Reading the interface of a minibinder against SduA

Our starting design is a helical minibinder of 63 residues, set against a bacterial Shedu protein SduA C-terminal domain-containing protein. Every structure and outcome here is computed, and none has been measured.

Target sequence: MKLTPAREVYEKLRARDPLKDFFSLWDDVRPSDVETLRHVLNTATREEDIQQFLQKNPSLLIQHLGGGHGRWIIPKQRLGSEHVTDFMIADCDSMGFHWTAVELESPLATMFTKAGNPSATLNHAIRQIRDWRIWLSRNQNYAARPRSEDGLGLTDIDAEVPGLILMGRRATESEDTRHMRRQISRESKIEIHTFDFLLDALTGRLASLDERRNWDAAT

Starting binder: MKKTLEDLKDPRNIQHIFAMIYVLAYLVDKYGPDDPEAQKVYRDIQDQFPGVSLDELIEAVLS

Modelled complex:
């Protein structure tokens, strides 16, 4: 493979990309990010505290994604004049772009009532994602059109965009919610996790990166 | 799946090949051309655009 000078190609491509500020890769993390993220999650009382942190540290929201052709994190993506997502994230692979609409709720919220019903907070988050899907079903060509052509630049986006809801903390979930969350996921394409999901993904990525460095040292 | 330079007239194909070349350039700059992940992205580009050189793809994307 010959790609020289690689830095010049990278800089030229970046200068032409309307999404350049939203691009990230799996390796934009460091071991200290674990304790930084944990501290924010342990001290935050509102979803806006976590929103602002992730906007400044966007790589921490995409470590669960698997695509090898790039990742994007768009904070506060407007869907017309009616809606704003907390994030719109993507990974890319040989099958194209895979978008996910992200809704953050309070780190203090619970997912289910003691009776086992979805909480008001969880129901609100699910309704938000369904409203975004309605808008996308009416505006899919505009949403997918490149930003250089006055679209949103959400290449390949499907109106039934998968959802990710982050709410609450693992330590405060006293009930086994796994079956209920799994059923909602199967029925609605909405993954529901506590914010500890981000810590798990980050820790797994750092372990993988450490193994890669050991491989490189041995070569 | 298999594409030619004519397929780059479609903005969706431009955006995807743009992403792959961007990642390839990033990985080669940071880790070198022999990096396993860089090699994988390069093979994915070759598989998608058989018979088109990387230089031709870069020129098309930057034009």
């Amino acid at each position: 493979m010959k790609l020289t000078p690689a830095r010049e190609v990278y800089e030229k491509l970046r200068a032409r990309d309307p999404l350049k500020d939203f691009f990230s890769l799996w390796d934009d993390v460091r071991p200290s990010d674990v304790e930084t993220l944990r501290h924010v999650l342990n001290t935050a009382t509102r979803e806006e505290d976590i929103q602002q942190f992730l906007q400044k540290n966007p790589s921490l929201l995409i470590q669960h994604l698997g695509g090898g052709h790039g990742r994007w994190i768009i904070p506060k993506q407007r869907l017309g004049s009616e809606h704003v997502t907390d994030f719109m994230i993507a990974d890319c692979d040989s099958m194209g772009f895979h978008w996910t609409a992200v809704e953050l709720e309070s780190p203090l919220a619970t997912m289910f009532t003691k009776a086992g019903n979805p909480s008001a907070t969880l129901n609100h988050a699910i309704r938000q994602i369904r409203d975004w899907r309605i808008w996308l079903s009416r505006n899919q060509n505009y949403a997918a059109r490149p930003r250089s052509e006055d679209g949103l630049g959400l290449t390949d986006i499907d109106a039934e965009v998968p959802g990710l809801i982050l709410m609450g903390r693992r330590a405060t979930e006293s009930e086994d919610t796994r079956h209920m969350r799994r059923q909602i996921s199967r029925e609605s394409k909405i993954e529901i996790h506590t914010f500890d999901f981000l810590l798990d993904a980050l820790t797994g990525r750092l372990a993988s990166l450490d193994e890669r460095r050991n491989w490189d040292a041995a070569t | 799946m298999k594409k030619t330079l004519e397929d780059l007239k479609d903005p969706r194909n431009i955006q995807h090949i743009f992403a792959m070349i961007y990642v390839l350039a990033y990985l080669v700059d940071k880790y070198g051309p022999d990096d396993p992940e860089a090699q994988k992205v390069y093979r994915d580009i070759q598989d998608q655009f058989p018979g088109v050189s990387l230089d031709e793809l870069i020129e098309a994307v930057l034009s």

The binder's second helix makes most of the contact. It runs from the target's T155 and D156, past L13, F23 and H69, to D27 and the target's first few residues. The third helix reaches target M1, W26 and H69, and the fourth lies against target V9, K12, L13 and R16. Each variant is made from the reference, meaning the best design so far, and edited positions always belong to the binder.

What happens with Q to H at position 15, Y to D at position 22 and Q to H at position 48? In the second helix, Q15 touches target T155, while Y22 lies among target Y10, L13, R14 and F23 and hydrogen-bonds to R14. Q48, in the third, grazes target S94.

Result: The variant ranks lower. H15 hydrogen-bonds to target T155. D22 forms a salt bridge with target R14, but loses Y10 and L13 and approaches the negative D17. Lost packing and repulsion are plausible causes, though no edit is isolated.

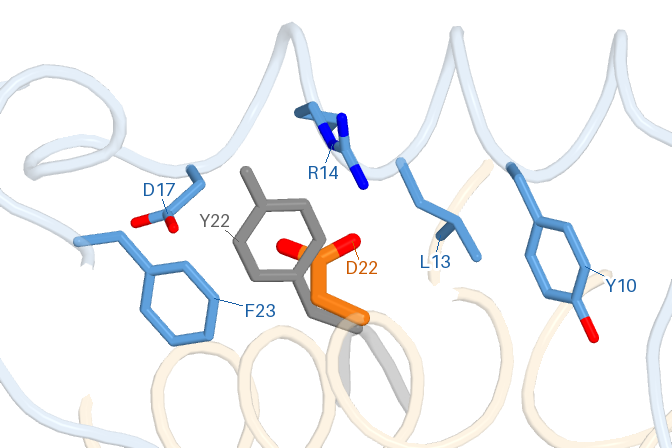
Y to D at position 22 beside target Y10, L13, R14, D17 and F23, with the old side chain gray, the new one orange and target residues blue. Dashes in these pictures mark polar contacts in a single prediction; some don't hold up in repeat predictions, and the text doesn't count them.

What about P to A at position 11, V to T at position 23 and D to N at position 44? Binder P11 hardly reaches the target, V23 rests on target F23 and H69, and D44, in the third helix, hydrogen-bonds to that histidine.

Result: Together these edits are expected to hurt. N44 keeps the hydrogen bond, and T23 bonds to the target backbone at H69 and G70 but leaves F23. The new bonds may not repay the burial of a hydroxyl, although the other edits could contribute.

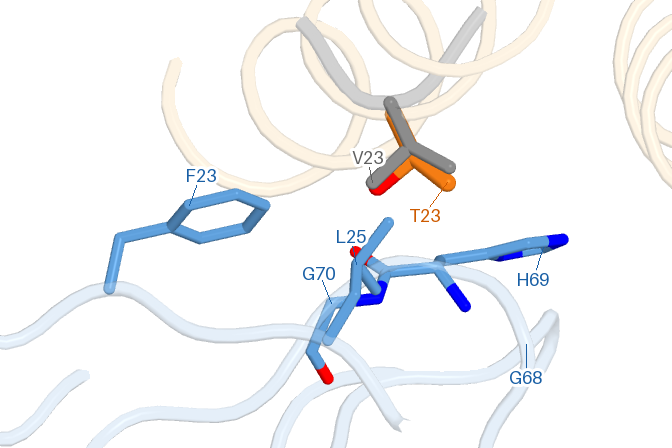
V to T at position 23, with target F23, L25, H69 and G70.

How does E to D at position 37 fare? This third-helix glutamate leans on target W26.

Result: The edit is predicted to be neutral, so the reference stays. D37 still touches target W26 and adds a salt bridge with R212, which brings no evident advantage.

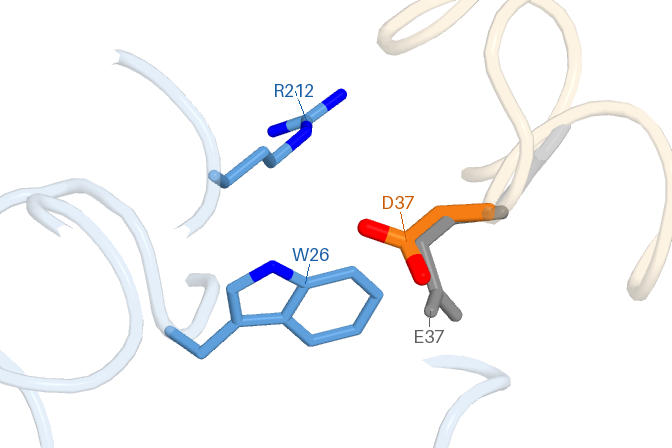
E to D at position 37, with target W26 and R212.

What would you expect from Y to L at position 42? The tyrosine, also in the third helix, contacts target M1.

Result: The ranking hardly moves, and the edit is set aside. L42 has no consistent partner on the target, and binder V28 also loses target M1, suggesting that these contacts contribute little.

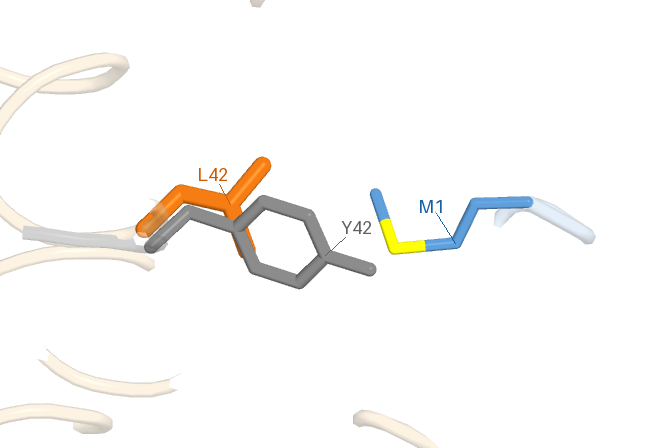
Y to L at position 42, with target M1.

What follows from H to R at position 16, A to S at position 19 and Q to K at position 48? Binder H16 hydrogen-bonds to target H69 and the D93 backbone, and touches C92 and S94. A19 sits against target W72, and Q48 skims target S94.

Result: This is a better predicted binder and becomes the reference. R16 lies against target F97 and forms a salt bridge with D156. S19 hydrogen-bonds to target W72 and the H69 backbone, while K48 remains peripheral. The new polar pairings probably help, but we cannot divide the credit.

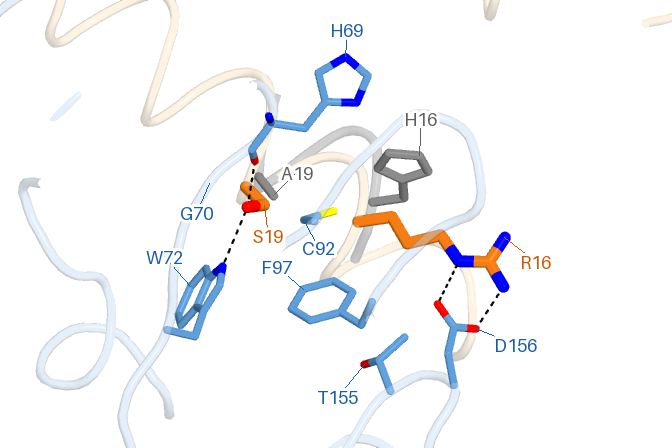
H to R at position 16 and A to S at position 19, with target H69, W72, F97 and D156.

Where does F to L at position 18 take us? This second-helix ring rests on target L13 and D17.

Result: The modelled interface improves, and L18 is carried forward. It touches the same residues, while binder V61 gains target L13 and binder L62 stops packing against target R16. The smaller side chain may let the helices settle differently, though its own contacts do not explain the gain.

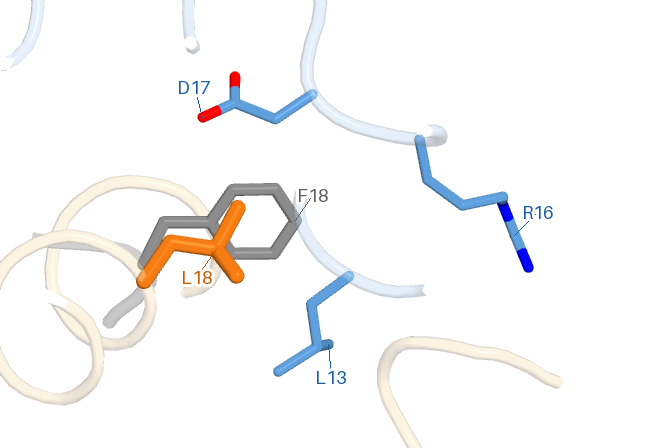
F to L at position 18, with target L13, R16 and D17.

What does Q to Y at position 15 do? In this reference, the glutamine touches target L19 and F97.

Result: The variant ranks far lower. Y15 reaches target P18 and P146 and hydrogen-bonds to S148. Meanwhile, the hydrogen bonds from binder S19 to target W72 and from binder Y22 to target D17 disappear. In this setting, the ring may disturb how the rest of the helix sits.

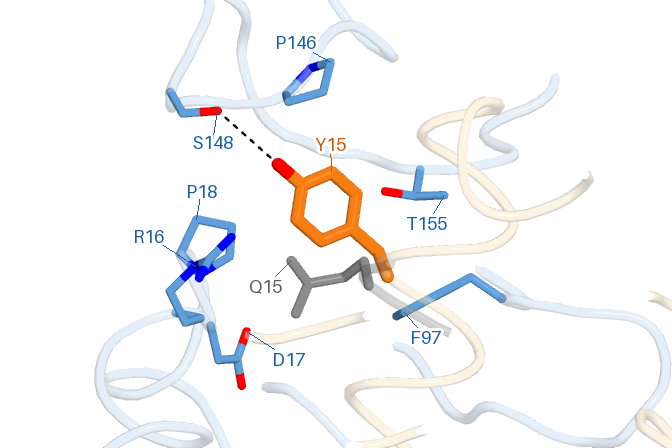
Q to Y at position 15, with target P18, F97, P146 and S148.

How would you judge L to E at position 18, I to L at position 21 and Y to G at position 31? Along the second helix, L18 contacts target L13 and D17, and I21 shares L13. Y31 hydrogen-bonds to target D27 and lies against R212.

Result: The set is predicted to be strongly deleterious. E18 puts a negative charge near target D17, L21 only brushes L13, and G31 makes no lasting target contact. Repulsion, lost packing and glycine's poor helix propensity could each play a part.

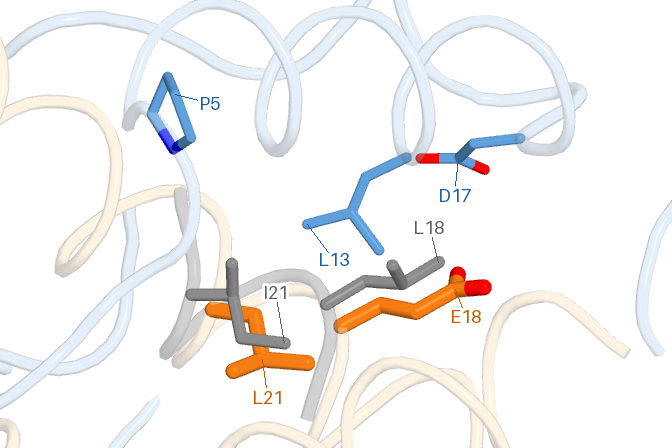
L to E at position 18 and I to L at position 21, with target P5, L13 and D17.

And L to E at position 62? This fourth-helix leucine nestles against target K12 and L13, and its backbone hydrogen-bonds to target R16.

Result: We get a much poorer predicted binder. E62 keeps the backbone bond but loses the packing, and forms no salt bridge despite the positive residues nearby. The patch seems to offer a nonpolar surface, probably including the carbon chain of the lysine.

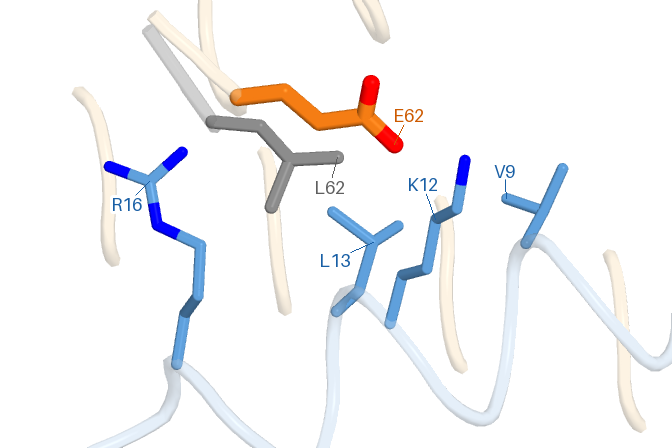
L to E at position 62, with target V9, K12, L13 and R16.

What if we pair D to I at position 44 with L to M at position 62? Binder D44 hydrogen-bonds to target H69, and L62 covers target K12 and L13.

Result: The pair ranks far lower. The binder cannot be placed reliably on the target, so there are no contacts to interpret. An isoleucine side chain cannot make the aspartate's hydrogen bond, but either edit could be responsible.

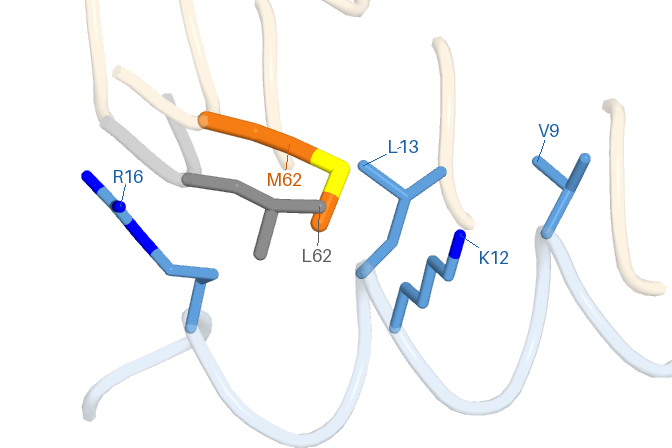
L to M at position 62, with target V9, K12, L13 and R16.

What comes of Y to M at position 22? The tyrosine now touches target Y10, R14, F23 and W72 and hydrogen-bonds to D17.

Result: The edit is predicted to be beneficial and joins the reference. M22 gives up the hydrogen bond and fits among target Y10, L13, R14 and F23. A flexible, nonpolar chain probably suits this pocket, which agrees with the lower rank of the variant carrying aspartate here.

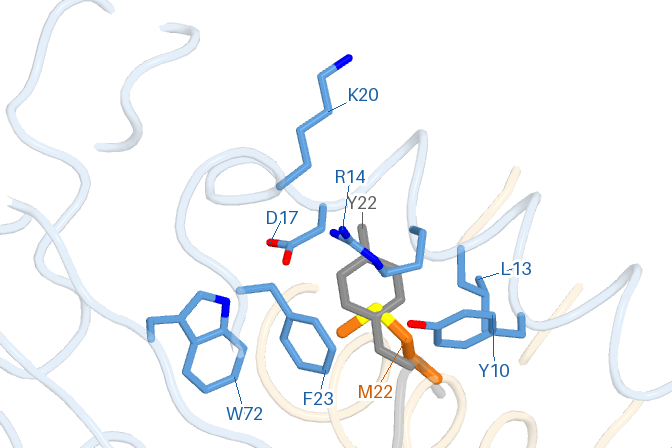
Y to M at position 22, with target Y10, L13, R14, D17 and F23.

How about I to V at position 21 with V to I at position 61? From the second and fourth helices, both residues touch target L13, and the V61 backbone bonds to target R16.

Result: The variant ranks about level and is not kept. Both replacements still meet target L13, so the cluster appears to tolerate this small exchange of nonpolar bulk.

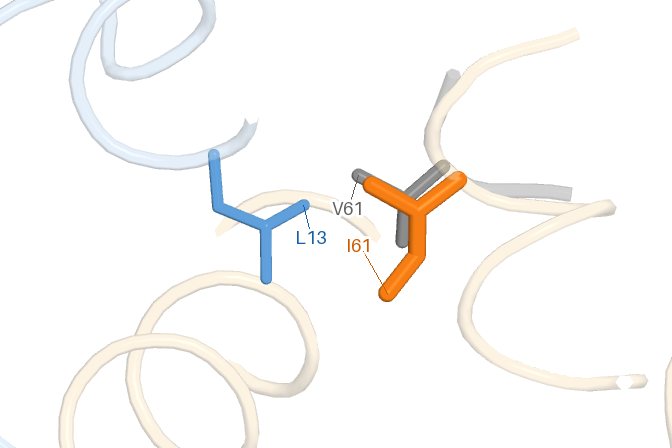
V to I at position 61, with target L13.

What does Q to Y at position 15 do with binder M22 in place? Here Q15 touches target F97 and hydrogen-bonds to T155.

Result: It is expected neither to help nor to hurt, and Q15 stays. Y15 contacts target P18, F97 and P146, without the earlier losses along the helix. The two references differ only at position 22, so the cost of this tyrosine appears to depend on the residue two turns away.

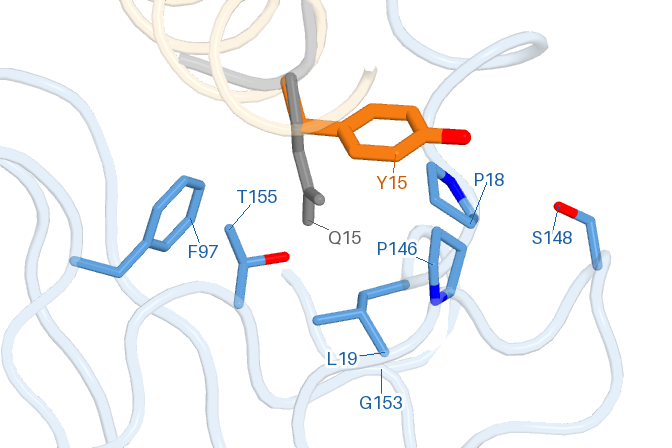
Q to Y at position 15, with target P18, F97, P146 and T155.

What do you make of I to R at position 14 with R to Q at position 16? Binder I14 has no regular target contact, while binder R16 lies on target G96 and F97 and forms a salt bridge with D156.

Result: The variant ranks higher and becomes the reference. Q16 hydrogen-bonds to the target backbone at D93 and S94. Binder R12 takes over the bridge to target D156 and bonds to the M95 backbone. This may be a better match to the loop, though binder R14, still without a steady contact, could act indirectly.

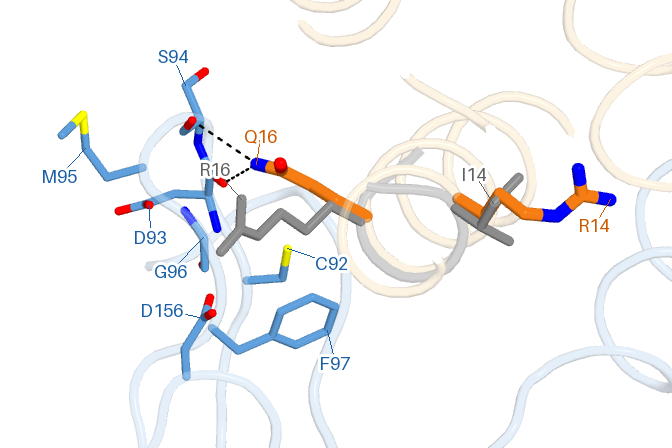
R to Q at position 16 and I to R at position 14, with target C92 through F97 and D156.

How does Q to Y at position 15 behave between these new neighbours? Q15 now touches target P18 and F97 and hydrogen-bonds to T155.

Result: The predicted effect is neutral, leaving the reference as it is. Y15 keeps those partners but hydrogen-bonds to target D17 in place of T155, apparently an even trade.

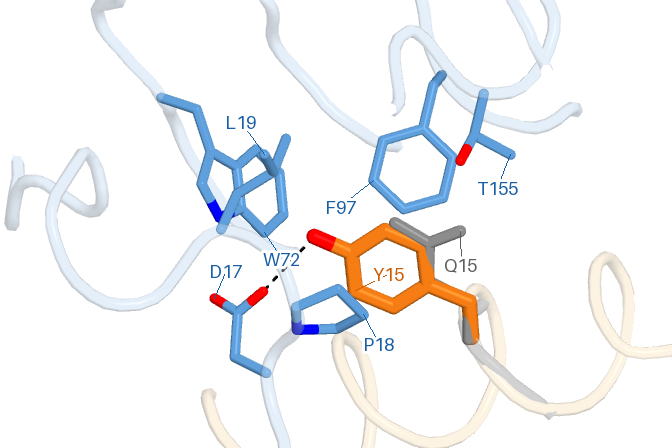
Q to Y at position 15, with target D17, P18, F97 and T155.

The best design overall carries I to R at position 14, H to Q at position 16, F to L at position 18, A to S at position 19, Y to M at position 22 and Q to K at position 48. It ranks far higher than the start, and its interface is modelled with confidence.

Final binder: MKKTLEDLKDPRNRQQILSMIMVLAYLVDKYGPDDPEAQKVYRDIQDKFPGVSLDELIEAVLS

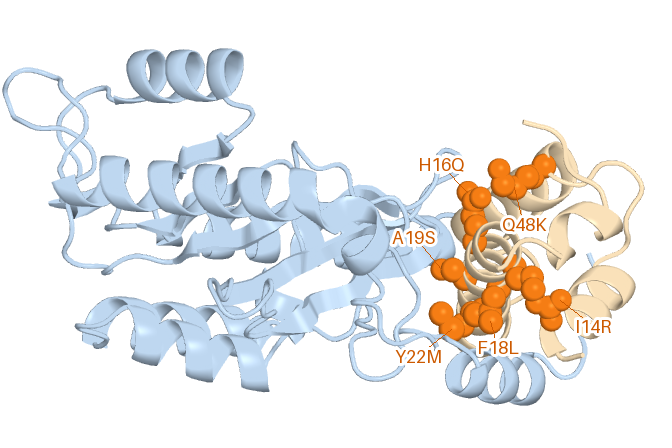
The whole final complex, with the target pale blue, the binder pale orange and side chains that differ from the start as orange spheres.

So what does this target want? The predictions favor nonpolar side chains around target Y10, L13 and F23. Single edits support leucine over phenylalanine at position 18, methionine over tyrosine at 22 and leucine over glutamate at 62. Aliphatic residues at 21 and 61 complete the cluster.

Around target H69, the D93 to M95 loop and D156, they favor polar partners: glutamine at position 16, serine at 19 and aspartate at 44, each tested only alongside other edits. Binder R12 pairs with target D156, and binder Y26, K30 and Y31 engage target D27, though no variant isolates their contributions. Positions 37 and 42 tolerate the edits tried.

The predictions argue against an acid at position 62 and, less directly, at 18 and 22, near target D17. Tyrosine at position 15 offers no gain over glutamine and, depending on the rest of the helix, can carry a large predicted cost.